The target is a DUF4440 domain-containing protein from Gammaproteobacteria.

Target sequence: MSDLSDIKKTREHWYTAYFQGDTDVLQKIEASDFYVTSPKGKEDRVTRYDTIKQAMEKGKWFKTSITLEEDALEYLLNDRKAMVLGHGRTIENGAPLLEMAFEEKWVKSKSGWQVQALHLNKVS

Starting nanobody, numbered sequentially along the chain: EVQLVESGGGLVQAGGSLRLSCVASGITLETRVNAWYRQPPGNERDWVATIHLEDTFYADSVKGRFTVSRDNAKNTLYLQMNSLEPEDTATYYCWDRTLKIWGQGTLVTVSS

Predicted starting complex, target first:
């Protein structure tokens, strides 16, 4: 119970920080070895934060008209790890643009739950 | 065409063991999220176990008795079922999360 609730709460903060481009908050939630995989390849934490900071400086990080929807969320837990599985869609002006399947890997550290990896896959 | 084909089901006495196999074609399982589900007669499908890379996750009802694994060379997912109980009687299905596809299932019947 406590672990699942903690992951859900931390995950909510993680998404908020991401869409706000708040790399200081992301750095607290994402593990030091955090990485993202996608059809474009693998991106480590340093590269990810540089990309966000540059886009924020140019005013090009997420427009107010773009939102993310999720469905089919599943939470799998064992002693020290968890996975969050789901599907996500980017929505612009009420119309879906991109749909992806995702897998998040979470690890329990001394300071709480941190996200260690995000795997993004095209649905089609 | 992508296919998942389960095998290894059958009749077994309580306390026995079975190993189920799921052979995949059209996809490579090594990096995917795959799972076993089971459907007891007249009931909904229940999650049993999930594997991704080296990480495994189990339903409480099977933890310690069932083991999910993958043989990358054979592109095959396994479910080793030990200490079987009559409540484990079900059709067992292999599943791929990304494509949302199921195999046709293999029946396991555990007699008392």
């Amino acid at each position: 119970m406590s672990d699942l609730s903690d992951i859900k709460k931390t995950r909510e903060h993680w998404y908020t920080a991401y869409f706000q481009g708040d790399t200081d908050v992301l750095q607290k939630i994402e593990a030091s070895d955090f990485y993202v995989t996608s059809p474009k390849g693998k991106e480590d934490r340093v590269t990810r934060y540089d990309t966000i900071k540059q886009a924020m400086e140019k005013g090009k990080w997420f427009k107010t008209s773009i939102t993310l929807e999720e469905d089919a969320l599943e939470y799998l837990l064992n002693d020290r790890k968890a996975m969050v599985l789901g599907h996500g869609r980017t929505i612009e002006n009420g119309a879906p643009l991109l749909e992806m399947a995702f897998e998040e890997k979470w690890v329990k550290s001394k300071s709480g739950w941190q996200v260690q990896a995000l795997h993004l896959n095209k649905v089609s | 065409e992508v296919q998942l084909v389960e095998s290894g089901g059958g009749l077994v006495q309580a306390g026995g063991s079975l190993r189920l196999s799921c052979v995949a074609s059209g996809i490579t399982l090594e990096t995917r999220v795959n799972a076993w589900y089971r459907q007891p007669p007249g009931n909904e499908r229940d999650w049993v176990a999930t594997i991704h890379l080296e990480d495994t996750f189990y339903a409480d009802s099977v933890k310690g008795r069932f083991t999910v694994s993958r043989d990358n060379a054979k592109n095959t997912l396994y479910l080793q079922m030990n200490s079987l109980e009559p409540e484990d009687t079900a059709t067992y299905y292999c599943w791929d999360r990304t494509l949302k596809i199921w195999g046709q299932g293999t029946l396991v019947t555990v007699s008392s």

Every structure here is computed, and every effect comes from a model's assessment of the interface rather than from measurement.

Problem: The first mutant is F57S/T98A. The binder's Phe57, in CDR2, lies against target residues Leu76, Leu77, Asn78, Lys81, Ala82 and Met83, while Thr98, in CDR3, only grazes His87 and Lys122. What happens when both shrink?

Solution: Predicted affinity is much lower, and the model cannot place the binder reliably. Losing a ring with such broad contact is the likely cause, though the pair does not separate the two effects. The starting design remains the incumbent, the best so far and the base for the next mutant.

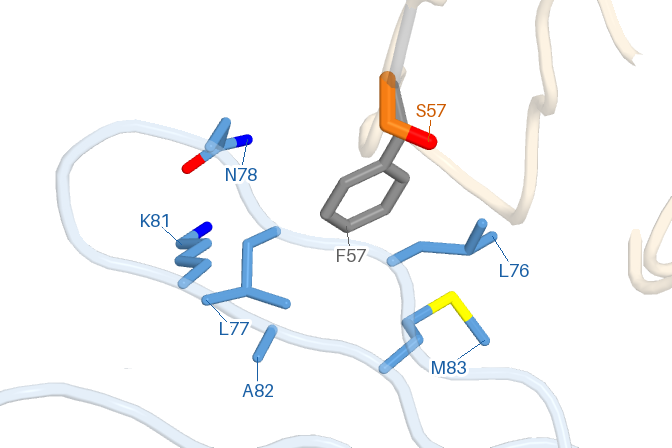
F57S laid onto the starting pose by target Leu76, Asn78 and Met83, with the old side chain gray, the new one orange and target residues blue. Each close-up shows one of several predicted models, with close polar atoms joined by dashes; the text counts only contacts that most of the models share.

Problem: In CDR3, the binder's Arg97 rests against the target's Leu85. What does R97F do?

Solution: Predicted affinity increases sharply, and this mutant becomes the incumbent. Phe97 keeps Leu85 and also reaches Gly86, His87 and Glu103. Next door, the binder's Thr98 gains a backbone hydrogen bond to His87 and contact with Ala101, although His52 loses touch with the target's Lys105. A flat, nonpolar ring probably covers this stretch of strand better than a flexible, charged chain.

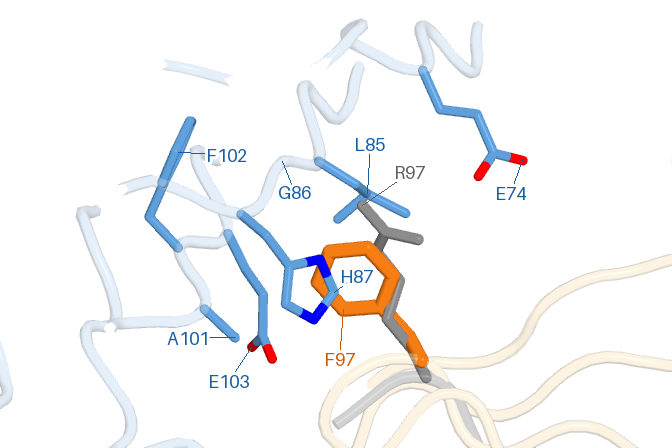
R97F with target Leu85, Gly86, His87 and Glu103.

Problem: The binder's Asp55, in CDR2, forms salt bridges with target Lys81 and Lys105, and Phe97 covers Leu85, Gly86, His87 and Glu103. How does D55Y/F97M fare?

Solution: The pair is computed to be highly unfavorable and yields no dependable pose, so the incumbent stays. Tyrosine gives up the negative charge and methionine gives up the ring. Either loss could be responsible.

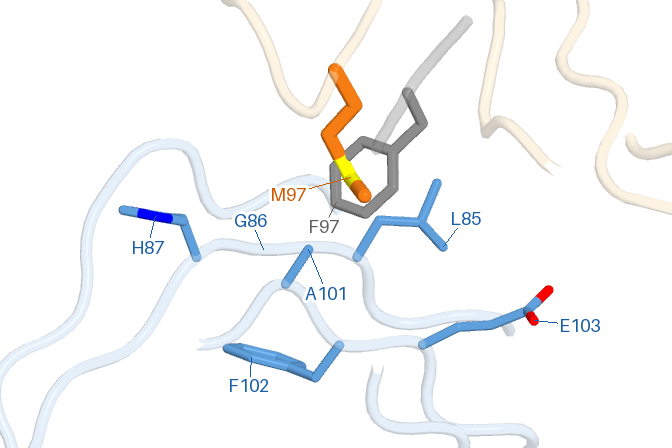
F97M with target Leu85, Gly86, His87 and Glu103.

Problem: Lys100, in the binder's CDR3, leans on the target's His87. Does K100R make a difference?

Solution: Predicted affinity is essentially unchanged, and the incumbent keeps Lys100. Arginine retains the His87 contact, adds a hydrogen bond to it and forms a salt bridge with the target's Asp71. Polar pairs must compete with water, which may be why these bring no net gain.

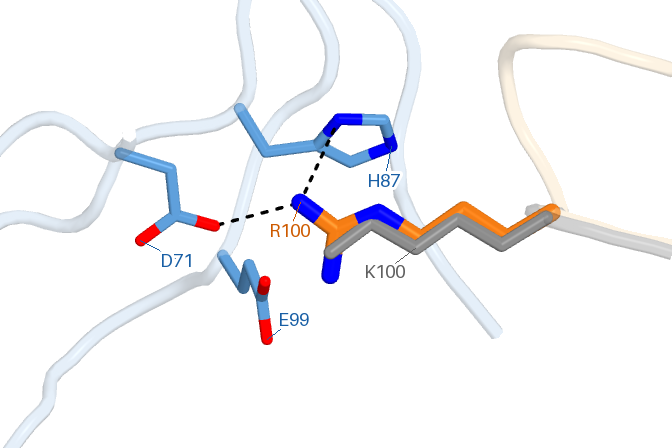
K100R with target Asp71 and His87.

Problem: The binder's His52, in CDR2, touches target Met83 and His119. What is the effect of H52L?

Solution: It is predicted to weaken binding greatly and is dropped. Leucine still meets Met83 but no longer reaches His119. The site seems to need histidine's flat, polar ring, for which a greasy side chain of similar size is a poor substitute.

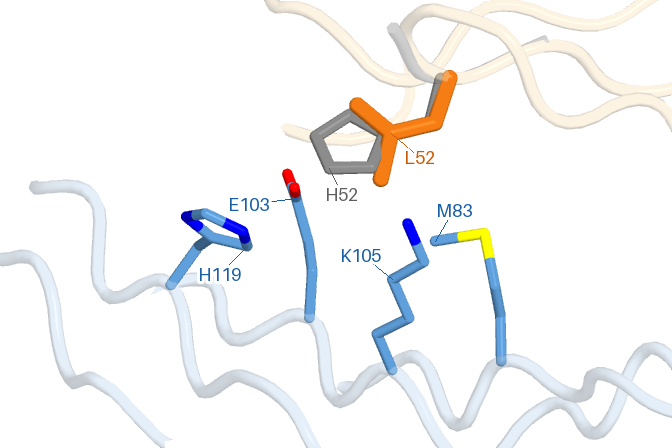
H52L with target Met83, Lys105 and His119.

Problem: Val33, in the binder's CDR1, sits against target Leu85 and Glu103. How does the interface respond to V33K?

Solution: Predicted affinity decreases steeply, the model settles on no convincing arrangement, and Val33 stays. Lysine might in principle pair with Glu103, but a long, charged chain probably fits badly in the space a compact valine occupies beside Leu85.

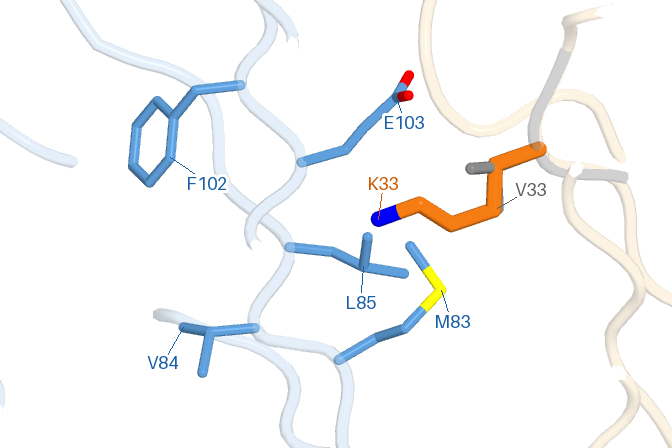
V33K laid onto the incumbent's pose, with target Leu85 and Glu103.

Problem: H52N/K100S puts small polar residues in place of the binder's His52, which contacts Met83 and His119, and Lys100, which contacts His87. What follows?

Solution: Predicted affinity is far lower, so the incumbent holds. Asn52 keeps Met83 and hydrogen bonds to Glu103, while Ser100 only brushes His87. The binder's Glu54 gains a salt bridge to Lys105, but Phe97 trades Glu103 for Ala101. As with leucine, position 52 loses His119, a plausible shared cause, although Ser100 may contribute too.

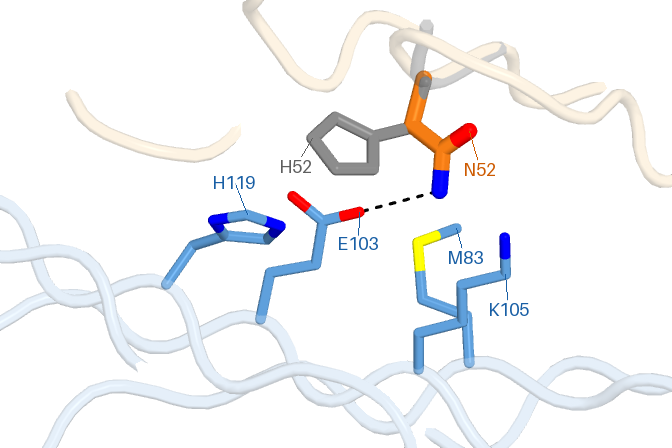
H52N with target Met83, Glu103 and His119.

Problem: In the incumbent, Phe57 spans target Leu76, Leu77, Asn78, Ala82 and Met83. What does F57S do on its own?

Solution: The mutation is computed to be strongly unfavorable, again with no trustworthy pose, and is discarded. This time the loss belongs to position 57 alone. Serine is presumably too small and polar to cover this largely hydrophobic patch.

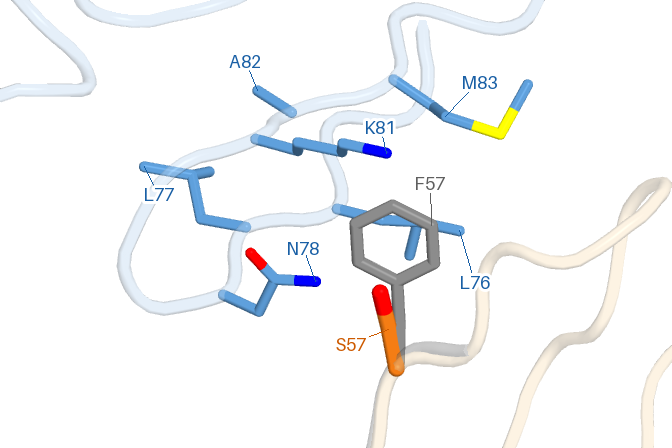
F57S laid onto the incumbent's pose, with target Leu76, Leu77, Ala82 and Met83.

Problem: The binder's Asp55 pairs with target Lys81 and Lys105, whereas Leu99, in CDR3, has no consistent partner. What comes of D55W/L99F?

Solution: Predicted affinity is higher, and both mutations join R97F in the new incumbent. Trp55 lies across Lys81, Met83, Lys105 and Val107, and Phe99 reaches Val123. The binder's His52 regains Lys105, while Thr56 and Phe57 lose their contacts with the target's Asn78.

Lysine has a long hydrocarbon stem that can support an aromatic ring, which may explain why the salt bridges can be spared. Neither mutation is tested alone, so the credit goes to the pair.

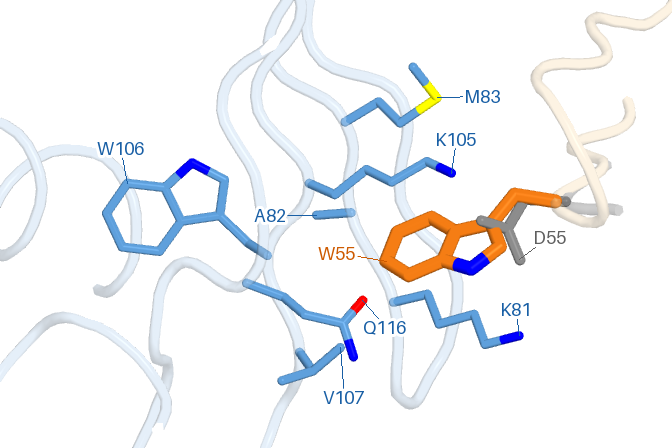
D55W with target Lys81, Met83, Lys105 and Val107.

Problem: The binder's Phe97 contacts Leu85, Gly86, His87 and Glu103, and now also makes a backbone hydrogen bond to His87. Where does F97D lead?

Solution: Predicted affinity falls a long way, the binder has no reliable placement, and Phe97 is retained. Aspartate removes the ring and brings a negative charge near Leu85 and the like-charged Glu103, both probably costly.

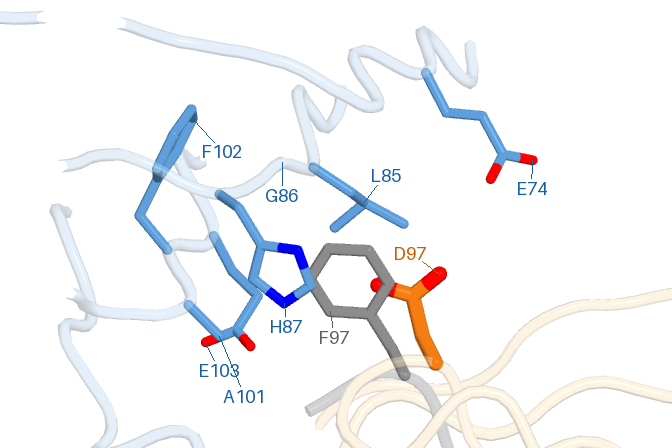
F97D with target Leu85, His87 and Glu103.

Problem: The binder's Phe99 touches the target's Val123. What does adding a hydroxyl with F99Y change?

Solution: The mutation is computed to be about neutral, and the incumbent keeps Phe99. Tyr99 skims Lys122, Val123 and Ser124 at the end of the target chain. Such light contact suggests a peripheral position with room for either ring.

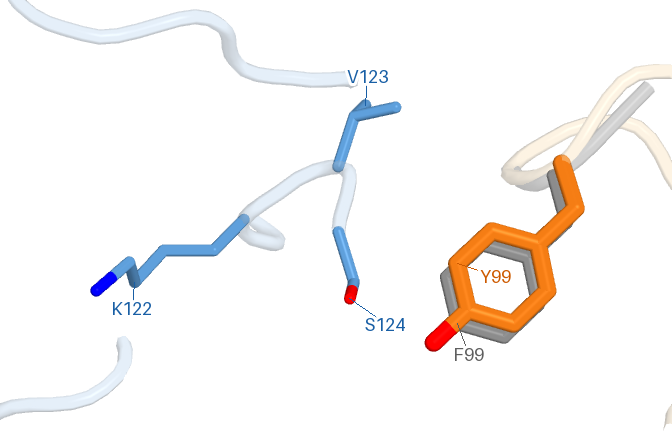
F99Y with target Lys122, Val123 and Ser124.

Problem: F97Y adds the same hydroxyl to the binder ring that covers Leu85, Gly86, His87 and Glu103. What is the result here?

Solution: The mutation is predicted to weaken binding severely and is not kept. Tyr97 holds on to Leu85, Gly86 and His87, and even hydrogen bonds to the backbone of Leu85 and Gly86, but it loses Glu103. Accommodating the hydroxyl may cost more in fit and lost hydration than those bonds repay.

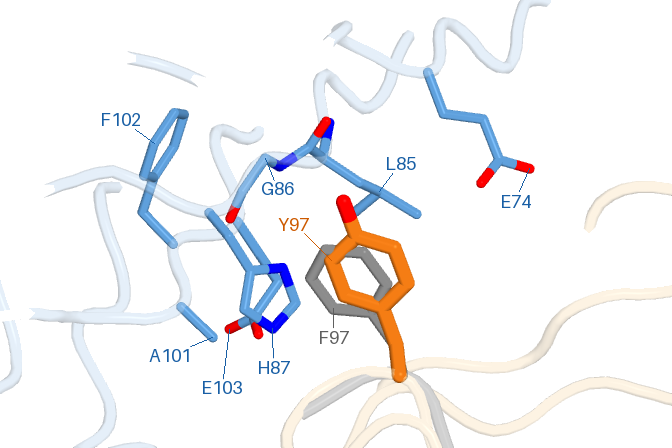
F97Y with target Leu85, Gly86, His87 and Glu103.

Problem: F97Y/T98Q changes both that ring and the binder's Thr98, which touches Ala101 and forms a backbone hydrogen bond with His87. How do the two behave together?

Solution: Predicted affinity is again much lower, leaving the incumbent in place. Tyr97 contacts only Leu85 and Gly86, and Gln98 hydrogen bonds to Glu103. Both positions lose their backbone bonds to His87, and Phe99 leaves Val123. Since F97Y alone is computed to be very costly, we learn only that glutamine does not rescue it.

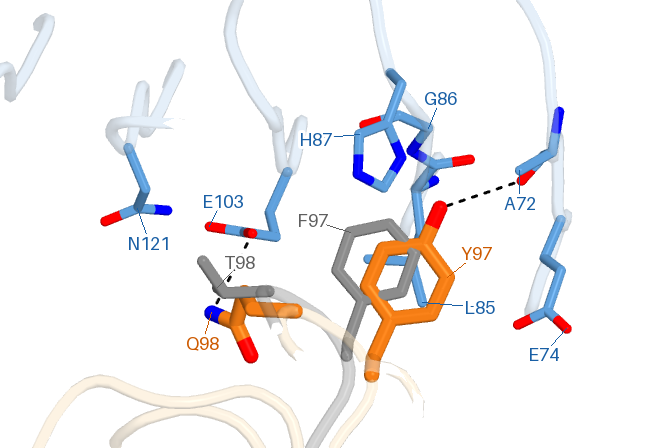
F97Y/T98Q with target Leu85, Gly86, His87 and Glu103.

Problem: The binder's Phe57 now rests on Leu76, Leu77, Lys81, Ala82 and Met83, and Phe99 on Val123. How does F57L/F99Y compare?

Solution: Predicted affinity decreases, and the incumbent stands. Leu57 misses Leu77 and Met83, which the binder's Trp47 and Val33 respectively pick up, and Tyr99 finds no lasting contact. Trp55 loses Val107, and Phe97 loses its backbone bond to His87. With F99Y roughly neutral alone, the smaller side chain at 57 is the likelier cause.

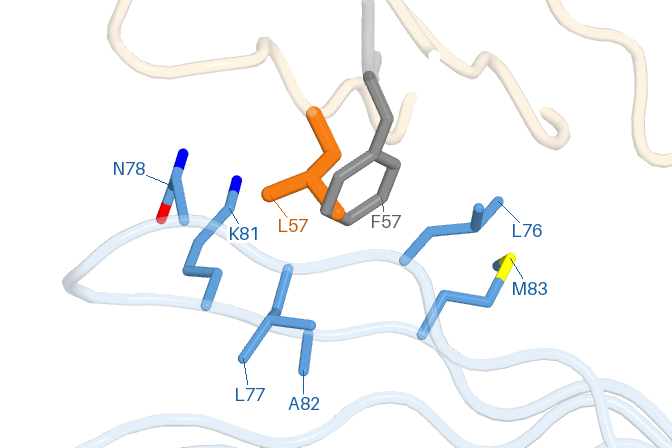
F57L with target Leu76, Leu77, Lys81, Ala82 and Met83.

Problem: F57I offers that same target patch, from Leu76 to Met83, a differently branched side chain in place of the ring. What happens?

Solution: This is computed to be unfavorable, and Phe57 stays. Ile57 touches Leu77, Lys81 and Ala82 but misses Leu76 and Met83. The binder's Tyr37 gains a hydrogen bond to Glu74, yet Trp55 loses Val107 and Phe97 loses His87. Hydrophobicity alone seems insufficient: the ring's breadth may help seat the other loops too.

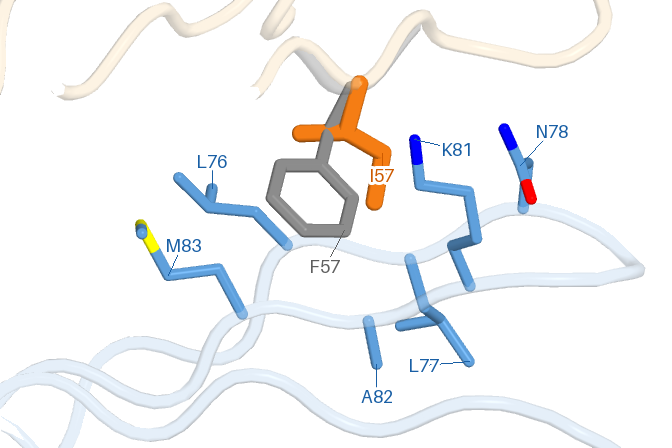
F57I with the old binder laid onto the new pose, beside target Leu76, Leu77 and Met83.

Problem: The binder's Thr98 contacts Ala101 and bonds through the backbone to His87, which Lys100 also touches. What is the effect of T98I/K100E?

Solution: The pair is predicted to weaken binding substantially and is set aside. Ile98 keeps the backbone bond but swaps Ala101 for Asn121, and Glu100 still touches His87. Phe97 gains Ala101 and Phe102, while His52 loses His119. A negative charge near the target's Asp71 could hurt, but the contacts do not settle which mutation is responsible.

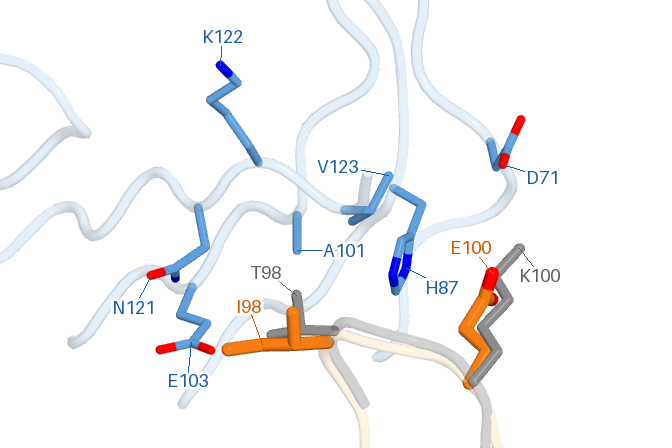
T98I/K100E with target Asp71, His87, Ala101 and Asn121.

Problem: F57L/F99A removes the binder's rings from the Leu76 to Met83 patch and from Val123. How does it fare?

Solution: Predicted affinity is lower, and the incumbent is unchanged. The binder shifts on the target, Leu57 again meets only Leu76, Lys81 and Ala82, and Ala99 has no stable partner. His52 loses Met83, Trp55 loses Val107, and Phe97 loses its backbone bond to His87. The resemblance to F57L/F99Y points toward position 57, though Ala99 is not tested alone.

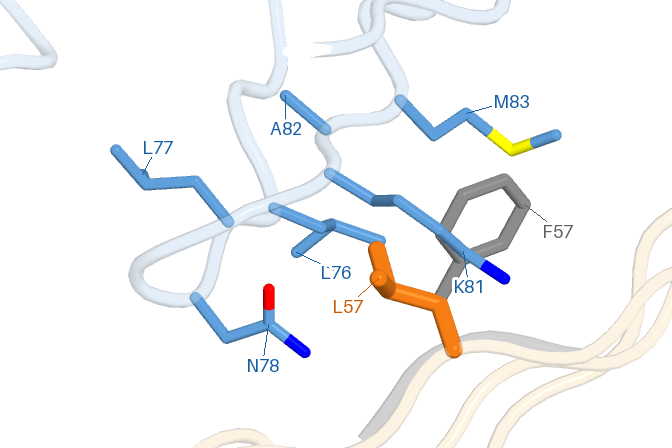
F57L with the old binder laid onto the new pose, beside target Leu76, Lys81 and Ala82.

The best design overall is D55W/R97F/L99F, with a confidently modelled interface and much higher predicted affinity than the start.

Final sequence: EVQLVESGGGLVQAGGSLRLSCVASGITLETRVNAWYRQPPGNERDWVATIHLEWTFYADSVKGRFTVSRDNAKNTLYLQMNSLEPEDTATYYCWDFTFKIWGQGTLVTVSS

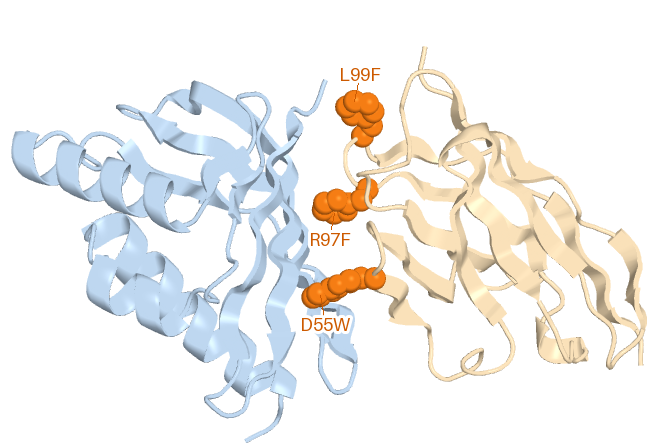
The final complex, with the target pale blue, the binder pale orange and the side chains that differ from the start as orange spheres.

The predictions favor a binder that covers this target's strands with aromatic rings. Phe97 suits the surface around Leu85, Gly86, His87 and Glu103, and Phe57 spans the patch from Leu76 to Met83. His52 is preferred beside Met83 and His119, and compact Val33 beside Leu85. The binder's Trp47 and Thr50 add contact with Leu76, and Thr98 bonds to His87 through the backbone, though none of them is varied alone.

Trp55, lying over Lys81 and Lys105, is favored together with Phe99 near Val123. Position 99 accepts phenylalanine or tyrosine, and position 100 lysine or arginine.

The predictions argue against charge or an added hydroxyl at 97, serine or branched aliphatic residues at 57, leucine at 52 and lysine at 33. New hydrogen bonds and salt bridges are a poor guide here, as the computed gains come with broader contact from well-fitting rings.